# Mutating a minibinder against Smc

The target is the chromosome partition protein Smc from Persephonella sp.

Target sequence: MKKIDSLSKAAENLEKKAHLIEEHLEEISDRINQIEKRIYDIRDKLSQKEVEVIETSRQIKELEHQLHEVRQKIKKHRKLIQQAETQREYERLIRERDRLVAKSTDLSDKIDSLKKKLKDLLFEEDKLFEEVEKLEKEREKLQKEYSYLLSRLQSILVRLNRKIEGFKELHRF

Starting binder: MVSDDDIDEAESLVRELLSLLKDAREDASSSSHHHHHHRRRRKRQLRRIRRSFRRLRAFLSSPRGRELLIRALA

Predicted structure:
Amino acid sequence: MKKIDSLSKAAENLEKKAHLIEEHLEEISDRINQIEKRIYDIRDKLSQKEVEVIETSRQIKELEHQLHEVRQKIKKHRKLIQQAETQREYERLIRERDRLVAKSTDLSDKIDSLKKKLKDLLFEEDKLFEEVEKLEKEREKLQKEYSYLLSRLQSILVRLNRKIEGFKELHRF
Amino acid sequence: MVSDDDIDEAESLVRELLSLLKDAREDASSSSHHHHHHRRRRKRQLRRIRRSFRRLRAFLSSPRGRELLIRALA
């Protein structure tokens, strides 16, 4: 009576232990899946950021080229102003030079604005890379825990299987 | 009490679960390929392990299964 009750408790505890390991496996698997989804989402954002970085850099280079051309025209007009022979020619050249100076200021302001945007994009990119690295380390830790728990559950079941095989041989006789 | 069919059923359920666990351990130790496919495969494997384990638990919780477990552990 009491010996049978003690063996029944031991069998119940073995089943509970295996059940708890199975529940832990599910919990770890769910968390790994959440991390992998988050990493995928971040890498998708990084791909979009890289496109923005390339396009912003291209726009900066184009505006810098235009600014250089405008500055060369300003230099040429300053020489023409010095050589002007009539008041009418002088006044026309002054108005054109002033228009070119205003354009160079506008281009310079746009370039400065785009360079600030680029700096912000690169900063955001760095933060996203840091988050991915942290998540990958957490995933590796969880994968090791998952493998360990699989090994524990397998060990329990191998031992149970051997005892069943032993009982099967005794039962035949 | 405990029949040959009960013993065979218990043995079959344990072997099925052990096979699923072996496959899952081999996949967990693999570092090859794209992780996107790995996520779907792991979810499917765990569903199979859970289903197989529930069947084993249901059998072992029955009066015949509990008696087999007690005698096997004794």
């Amino acid at each position: 009576m009491k010996k049978i009750d003690s063996l029944s408790k031991a069998a119940e505890n073995l089943e509970k232990k295996a059940h708890l390991i199975e529940e832990h496996l599910e919990e770890i698997s769910d968390r790994i899946n959440q991390i992998e989804k988050r990493i995928y989402d971040i890498r998708d954002k990084l791909s979009q950021k890289e496109v923005e970085v390339i396009e912003t850099s291209r726009q900066i280079k184009e505006l810098e080229h235009q600014l250089h051309e405008v500055r060369q025209k300003i230099k040429k007009h300053r020489k023409l102003i010095q050589q002007a022979e009539t008041q009418r020619e002088y006044e026309r050249l002054i108005r054109e030079r002033d228009r070119l100076v205003a354009k160079s200021t506008d281009l310079s302001d746009k370039i400065d604005s785009l360079k600030k945007k680029l700096k912000d994009l690169l900063f955001e990119e760095d933060k996203l890379f840091e988050e991915v690295e942290k998540l990958e380390k957490e995933r590796e830790k969880l994968q090791k825990e998952y493998s360990y728990l699989l090994s524990r559950l397998q060990s329990i079941l191998v031992r149970l299987n051997r005892k069943i095989e032993g009982f099967k041989e005794l039962h035949r006789f | 009490m405990v029949s040959d069919d009960d013993i065979d059923e218990a043995e079959s359920l344990v072997r099925e679960l052990l096979s699923l666990l072996k496959d899952a351990r081999e996949d967990a130790s693999s570092s090859s390929h794209h992780h996107h496919h790995h996520r779907r495969r792991r979810k499917r494997q765990l569903r199979r392990i859970r289903r197989s384990f529930r069947r084993l638990r249901a059998f072992l919780s029955s009066p015949r299964g509990r008696e087999l477990l007690i005698r096997a552990l004794a």

All structures and mutation effects here come from computation, not from experiment.

1. Incorporating V14L/A72D into the starting binder, our first template, is predicted to reduce affinity sharply. In binder helix 1, V14 rests against target L157, L160 and N161, while A72 in helix 3 meets target K163 and I164. The variant cannot be placed reliably. Crowding at position 14 or a charge beside a nonpolar surface at 72 could be responsible.

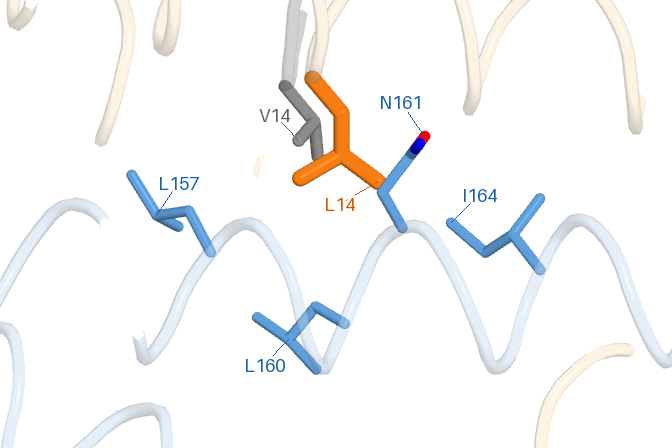
V14L, with the old side chain in gray, the new one in orange, and target L157, L160, N161 and I164 in blue. Throughout, dashed lines are the polar contacts of just the one model drawn; the text goes by what most predictions agree on, which may be fewer bonds.

2. We assess I70L, and the modelled binder underperforms the template. Either side chain at this helix 3 position touches target L7 and S8, so the local contacts do not explain the drop. Elsewhere, binder V2 loses its backbone hydrogen bond to target H171.

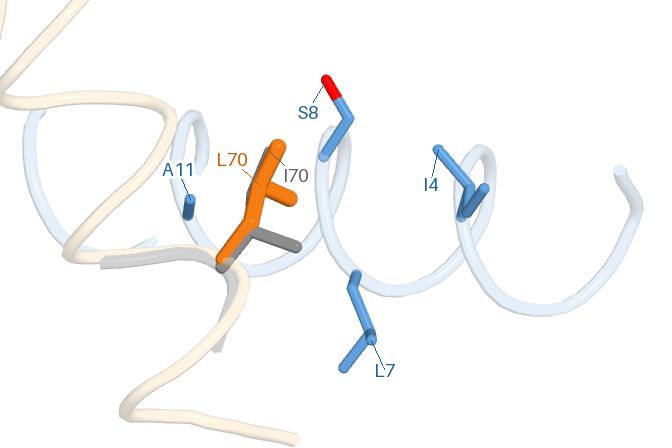
I70L beside target I4, L7, S8 and A11.

3. The R57N/R71Y variant is expected to bind less avidly than the template. In helix 2, R57 makes a salt bridge with target E15 and a hydrogen bond to target H19, whereas the shorter, neutral asparagine only leans on E15. Position 71 in helix 3 keeps its contact with target F167, so the lost polar bonds are a plausible cause, though not an isolated one.

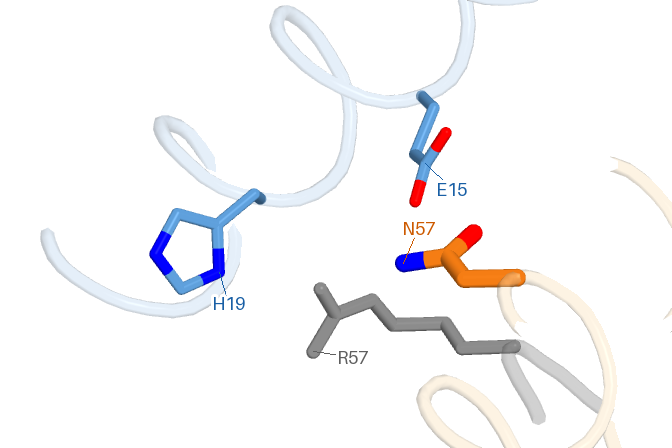
R57N with target E15 and H19.

4. Introducing L21F/I70M greatly lowers predicted affinity. Binder L21, in helix 1, lies against target L153 and Q154, and I70 against target L7 and S8. No dependable complex emerges. The aromatic ring may be too bulky, but we cannot separate its effect from the methionine's.

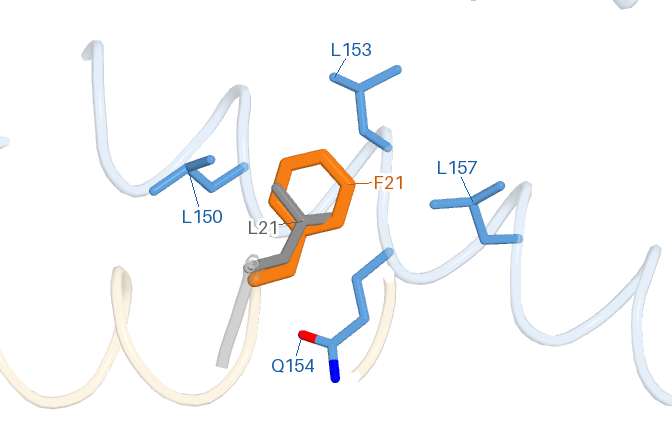
L21F among target L150, L153, Q154 and L157.

5. We test L21K, and the binder is predicted to fall far below the template. The leucine's packing against target L153 and Q154 gives way to an uncertain binding mode. This leucine-rich stretch of the target probably offers little to compensate a partly buried charge.

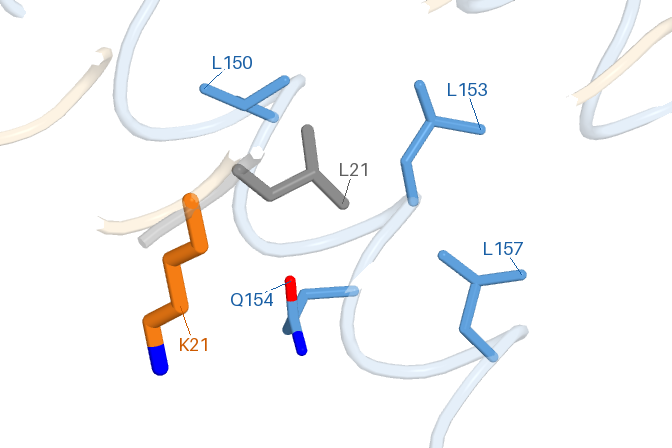
L21K among target L150, L153, Q154 and L157.

6. The L56M/L68F variant is expected to bind much less avidly than the template. L56 in helix 2 only grazes target L157, while L68 in helix 3 sits against target F167. With no trustworthy placement of the variant, the contacts cannot tell us which mutation matters.

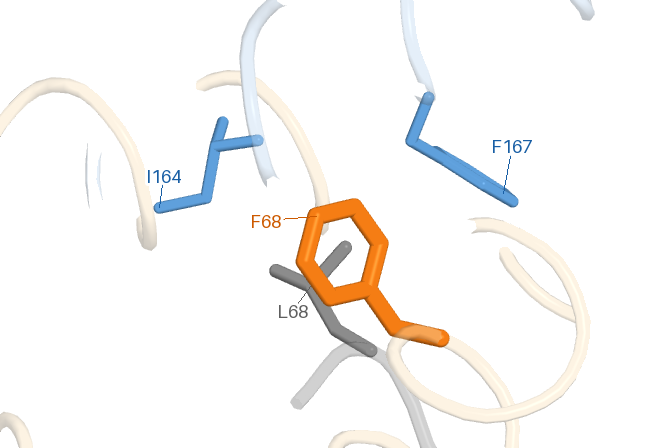
L68F near target I164 and F167.

7. Incorporating F53M/I70L is predicted to boost affinity. In helix 2, F53 covers target A18, H19 and E22, and methionine keeps only A18. L70 reaches target I4 as well as L7 and S8. Since I70L alone is unfavorable, the gain appears to need F53M, perhaps because a flexible chain suits this partly polar patch better than a rigid ring. This variant becomes the template.

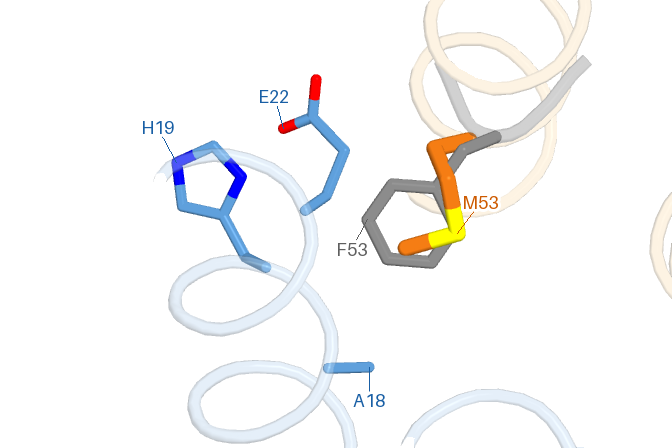
F53M facing target A18, H19 and E22.

8. We assess R50V, and the modelled binder performs like the template. R50 in helix 2 forms salt bridges with target E22 and E26; valine touches both without pairing charges. Those bridges may bring little net benefit, as is common near solvent. The template keeps R50.

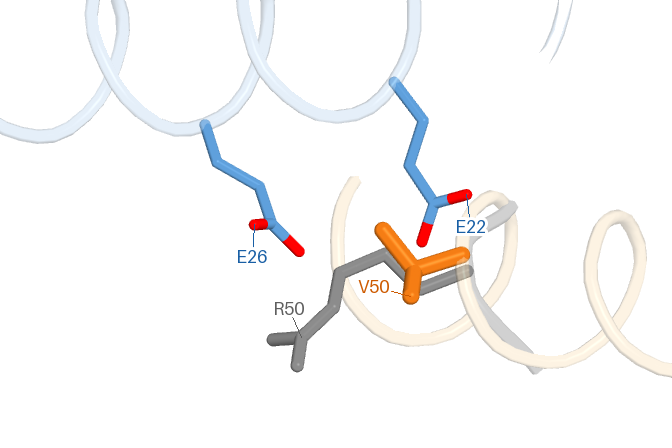
R50V facing target E22 and E26.

9. The R42K/R71M variant is predicted to bind far less avidly than the template. R42 in helix 2 lies against target I32 and Y146, hydrogen bonds to N33 and forms a salt bridge with E36. Binder R71 contacts target F167. The variant has no well-defined position on the target, and the loss of either arginine could contribute.

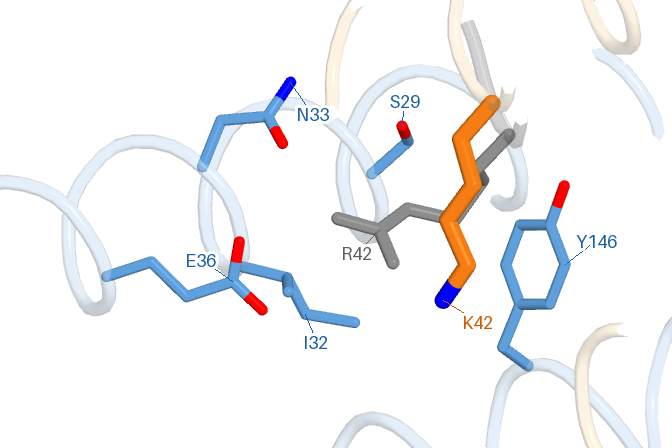
R42K with target S29, I32, N33, E36 and Y146.

10. Introducing V2S/R42H cuts computed affinity severely, leaving no reliable complex. V2, in the binder's opening loop, bonds to target H171 through its backbone, which serine could also do. Histidine is shorter than arginine and mostly neutral, so it may fail to reach target N33 and E36, though the pair leaves this unproven.

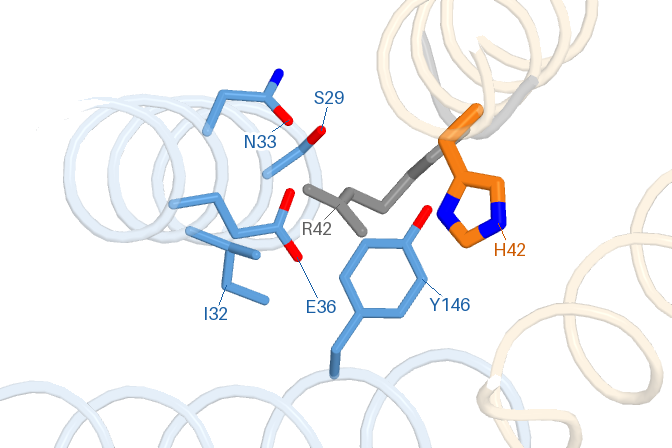
R42H with target S29, I32, N33, E36 and Y146.

11. We test R42K alone, and the modelled binder greatly underperforms the template. Lysine holds no consistent target contact, where arginine engages target I32, N33, E36 and Y146. Nearby, binder R39 also leaves target N33. Positive charge is evidently not enough: the site seems to need arginine's flat guanidinium group, which can both pack and donate several hydrogen bonds.

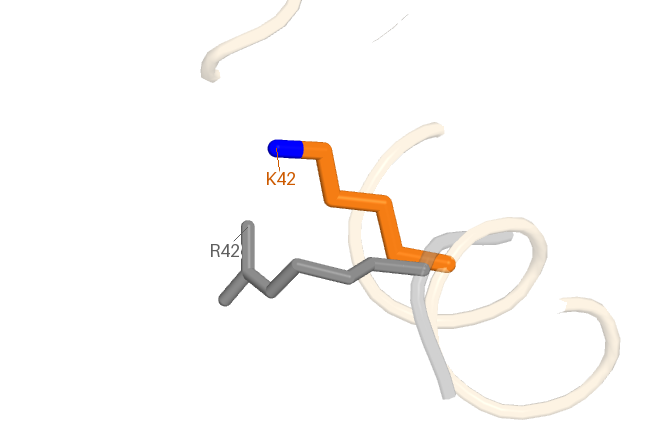
R42K with the old binder overlaid on the new pose, and no target residue near enough to draw.

12. The A28S variant is expected to bind about as well as the template. A28 in helix 1 just brushes target S147 and L150, and serine brushes only S147. A small hydroxyl at the rim of the interface seems to matter little, and A28 stays.

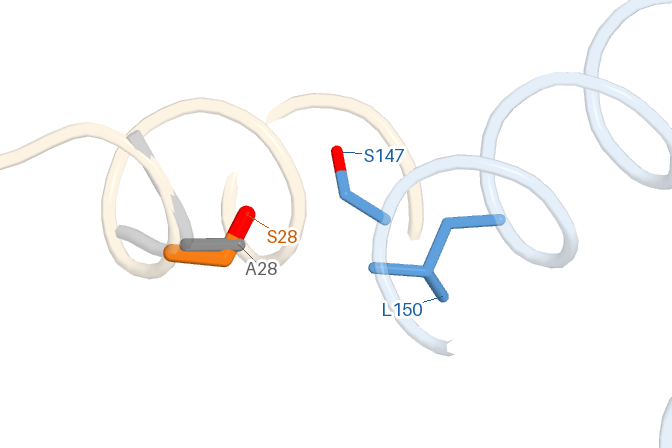
A28S near target S147 and L150.

13. Incorporating L18F/A72F is predicted to reduce affinity sharply. In helix 1, F18 keeps the leucine's contacts with target L157, V158 and N161 and adds Q154. F72 adds target G166 to K163 and F167. However, binder R15 loses its salt bridge with target E165. One or both rings may shift how the helices sit, so more contact need not mean a better fit.

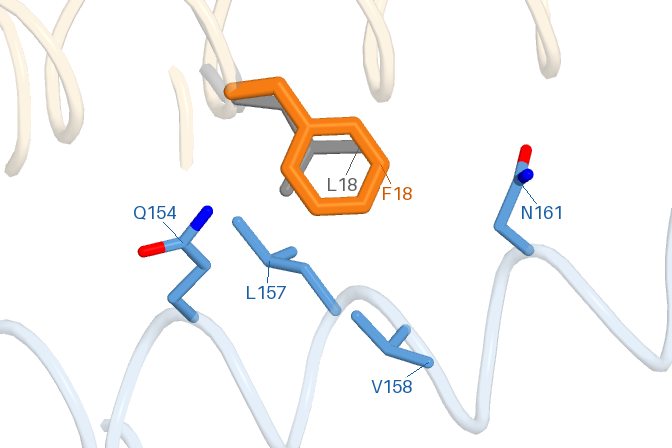
L18F against target Q154, L157, V158 and N161.

14. We assess I7L/L46A, and the binder is predicted to trail the template by a wide margin. I7 in helix 1 nestles against target F167, K168 and H171, and L46 in helix 2 against target L25 and E26. The variant finds no convincing arrangement. Reshaping the first side chain or truncating the second could undermine that packing.

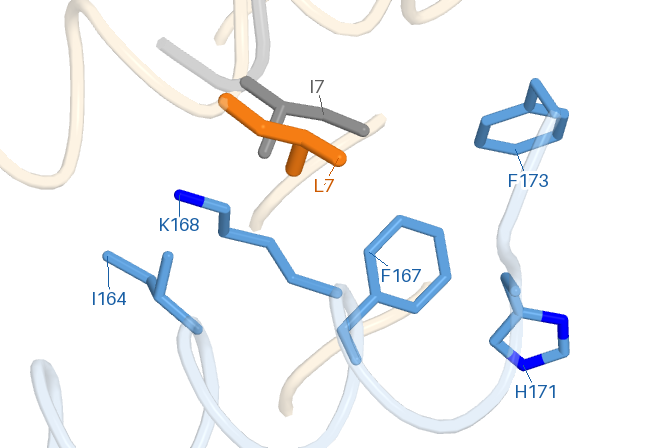
I7L with target I164, F167, K168, H171 and F173.

15. The V2Y/L56V variant is expected to bind much less avidly than the template. V2 makes its backbone bond to target H171, and L56 only skims target L157 and L160. These modest contacts do not explain why the variant cannot be placed with confidence. Position 56 might help support the binder's own fold.

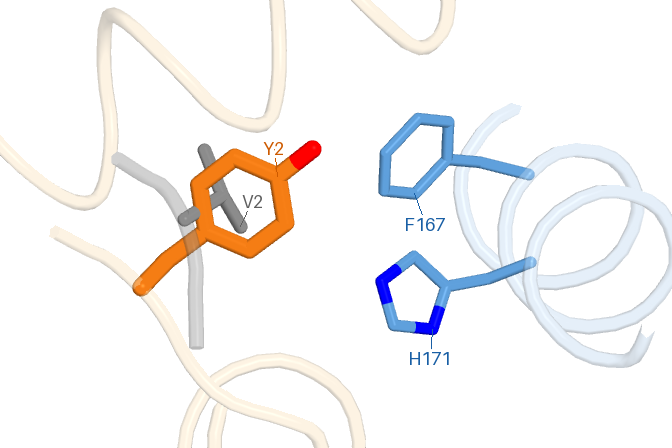
V2Y beside target F167 and H171.

16. Introducing E11L/L21I raises predicted affinity. In helix 1, E11 forms a salt bridge with target K168 but also sits near the like charge of target E165. Leucine gives up the bridge, removes the repulsion and rests on target I164 and E165. I21 retains target L153 and Q154 and adds L150. Either mutation could supply the gain, and both enter the template.

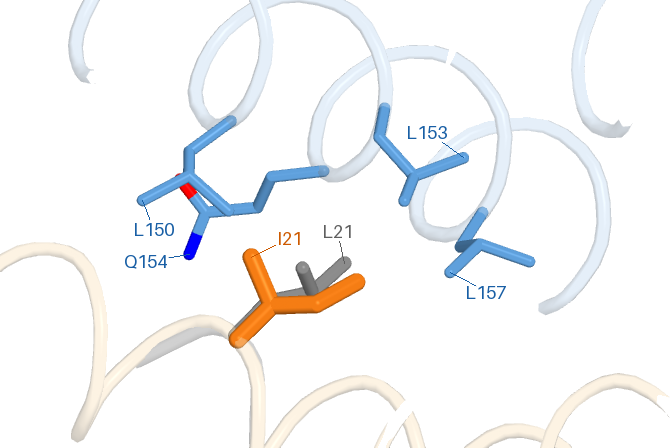
L21I among target L150, L153, Q154 and L157.

17. We test L17V, and the modelled binder outperforms the template. This helix 1 position touches target L157 before and after, so the changes lie elsewhere. Binder M53 moves from target A18 to L157, R57 gains a salt bridge with target E22, and A24 leaves target L150. The smaller valine may give helix 2 room to settle, and it is carried forward.

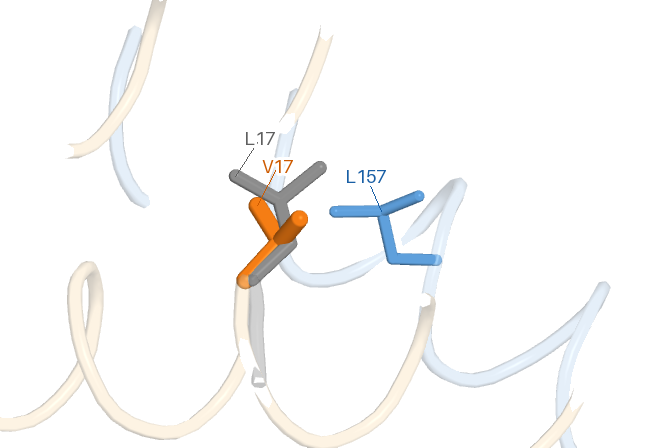
L17V next to target L157.

18. The L11P variant is predicted to bind less avidly than the template. Proline keeps the contact with target I164 but not E165. Binder V2 and R15 lose their hydrogen bonds to target H171 and N161, respectively, and V14 leaves target L160. Proline lacks a backbone amide hydrogen and probably distorts helix 1, so L11 stays.

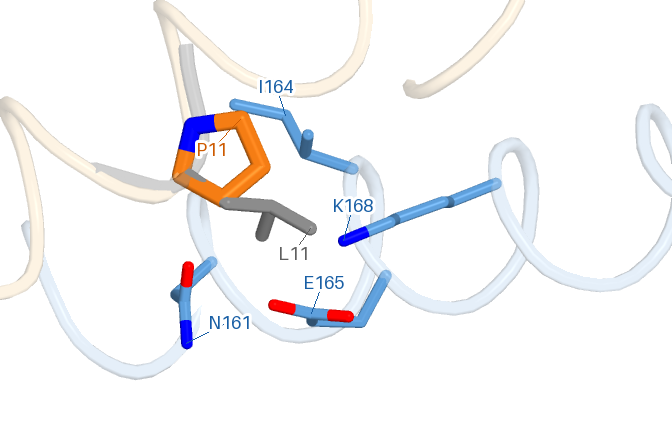
L11P with target N161, I164, E165 and K168.

The best design is variant 17, which carries E11L/L17V/L21I/F53M/I70L. It is predicted to bind far better than the starting binder, and its interface is modelled with confidence.

Final binder: MVSDDDIDEALSLVREVLSLIKDAREDASSSSHHHHHHRRRRKRQLRRIRRSMRRLRAFLSSPRGRELLLRALA

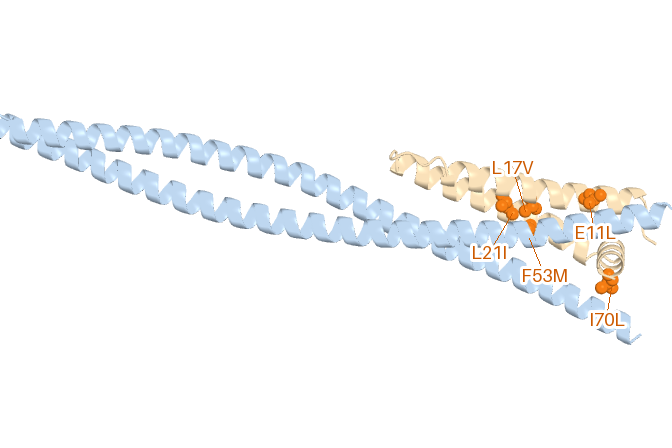
The final complex, with the target in pale blue, the binder in pale orange and the side chains that differ from the start as orange spheres.

So what does this target want? Along target L150 to K168, the predictions favor aliphatic side chains on binder helix 1: I7, L11, V14, V17, L18 and I21, with D8, R15 and R25 supplying polar bonds. On helix 2, they favor arginine specifically at 42, facing target N33 and E36, and a flexible methionine at 53. L46 and R57 appear worth keeping, although each is changed only in a pair, while position 50 tolerates valine. On helix 3, the favored design sets nonpolar L68, L70 and A72 against target F167, L7 and I164, respectively.

The predictions disfavor lysine at binder positions 21 and 42, and proline at 11. With less certainty, because these mutations come in pairs, they also argue against histidine at 42, aspartate at 72, and phenylalanine at 18, 21, 68 or 72.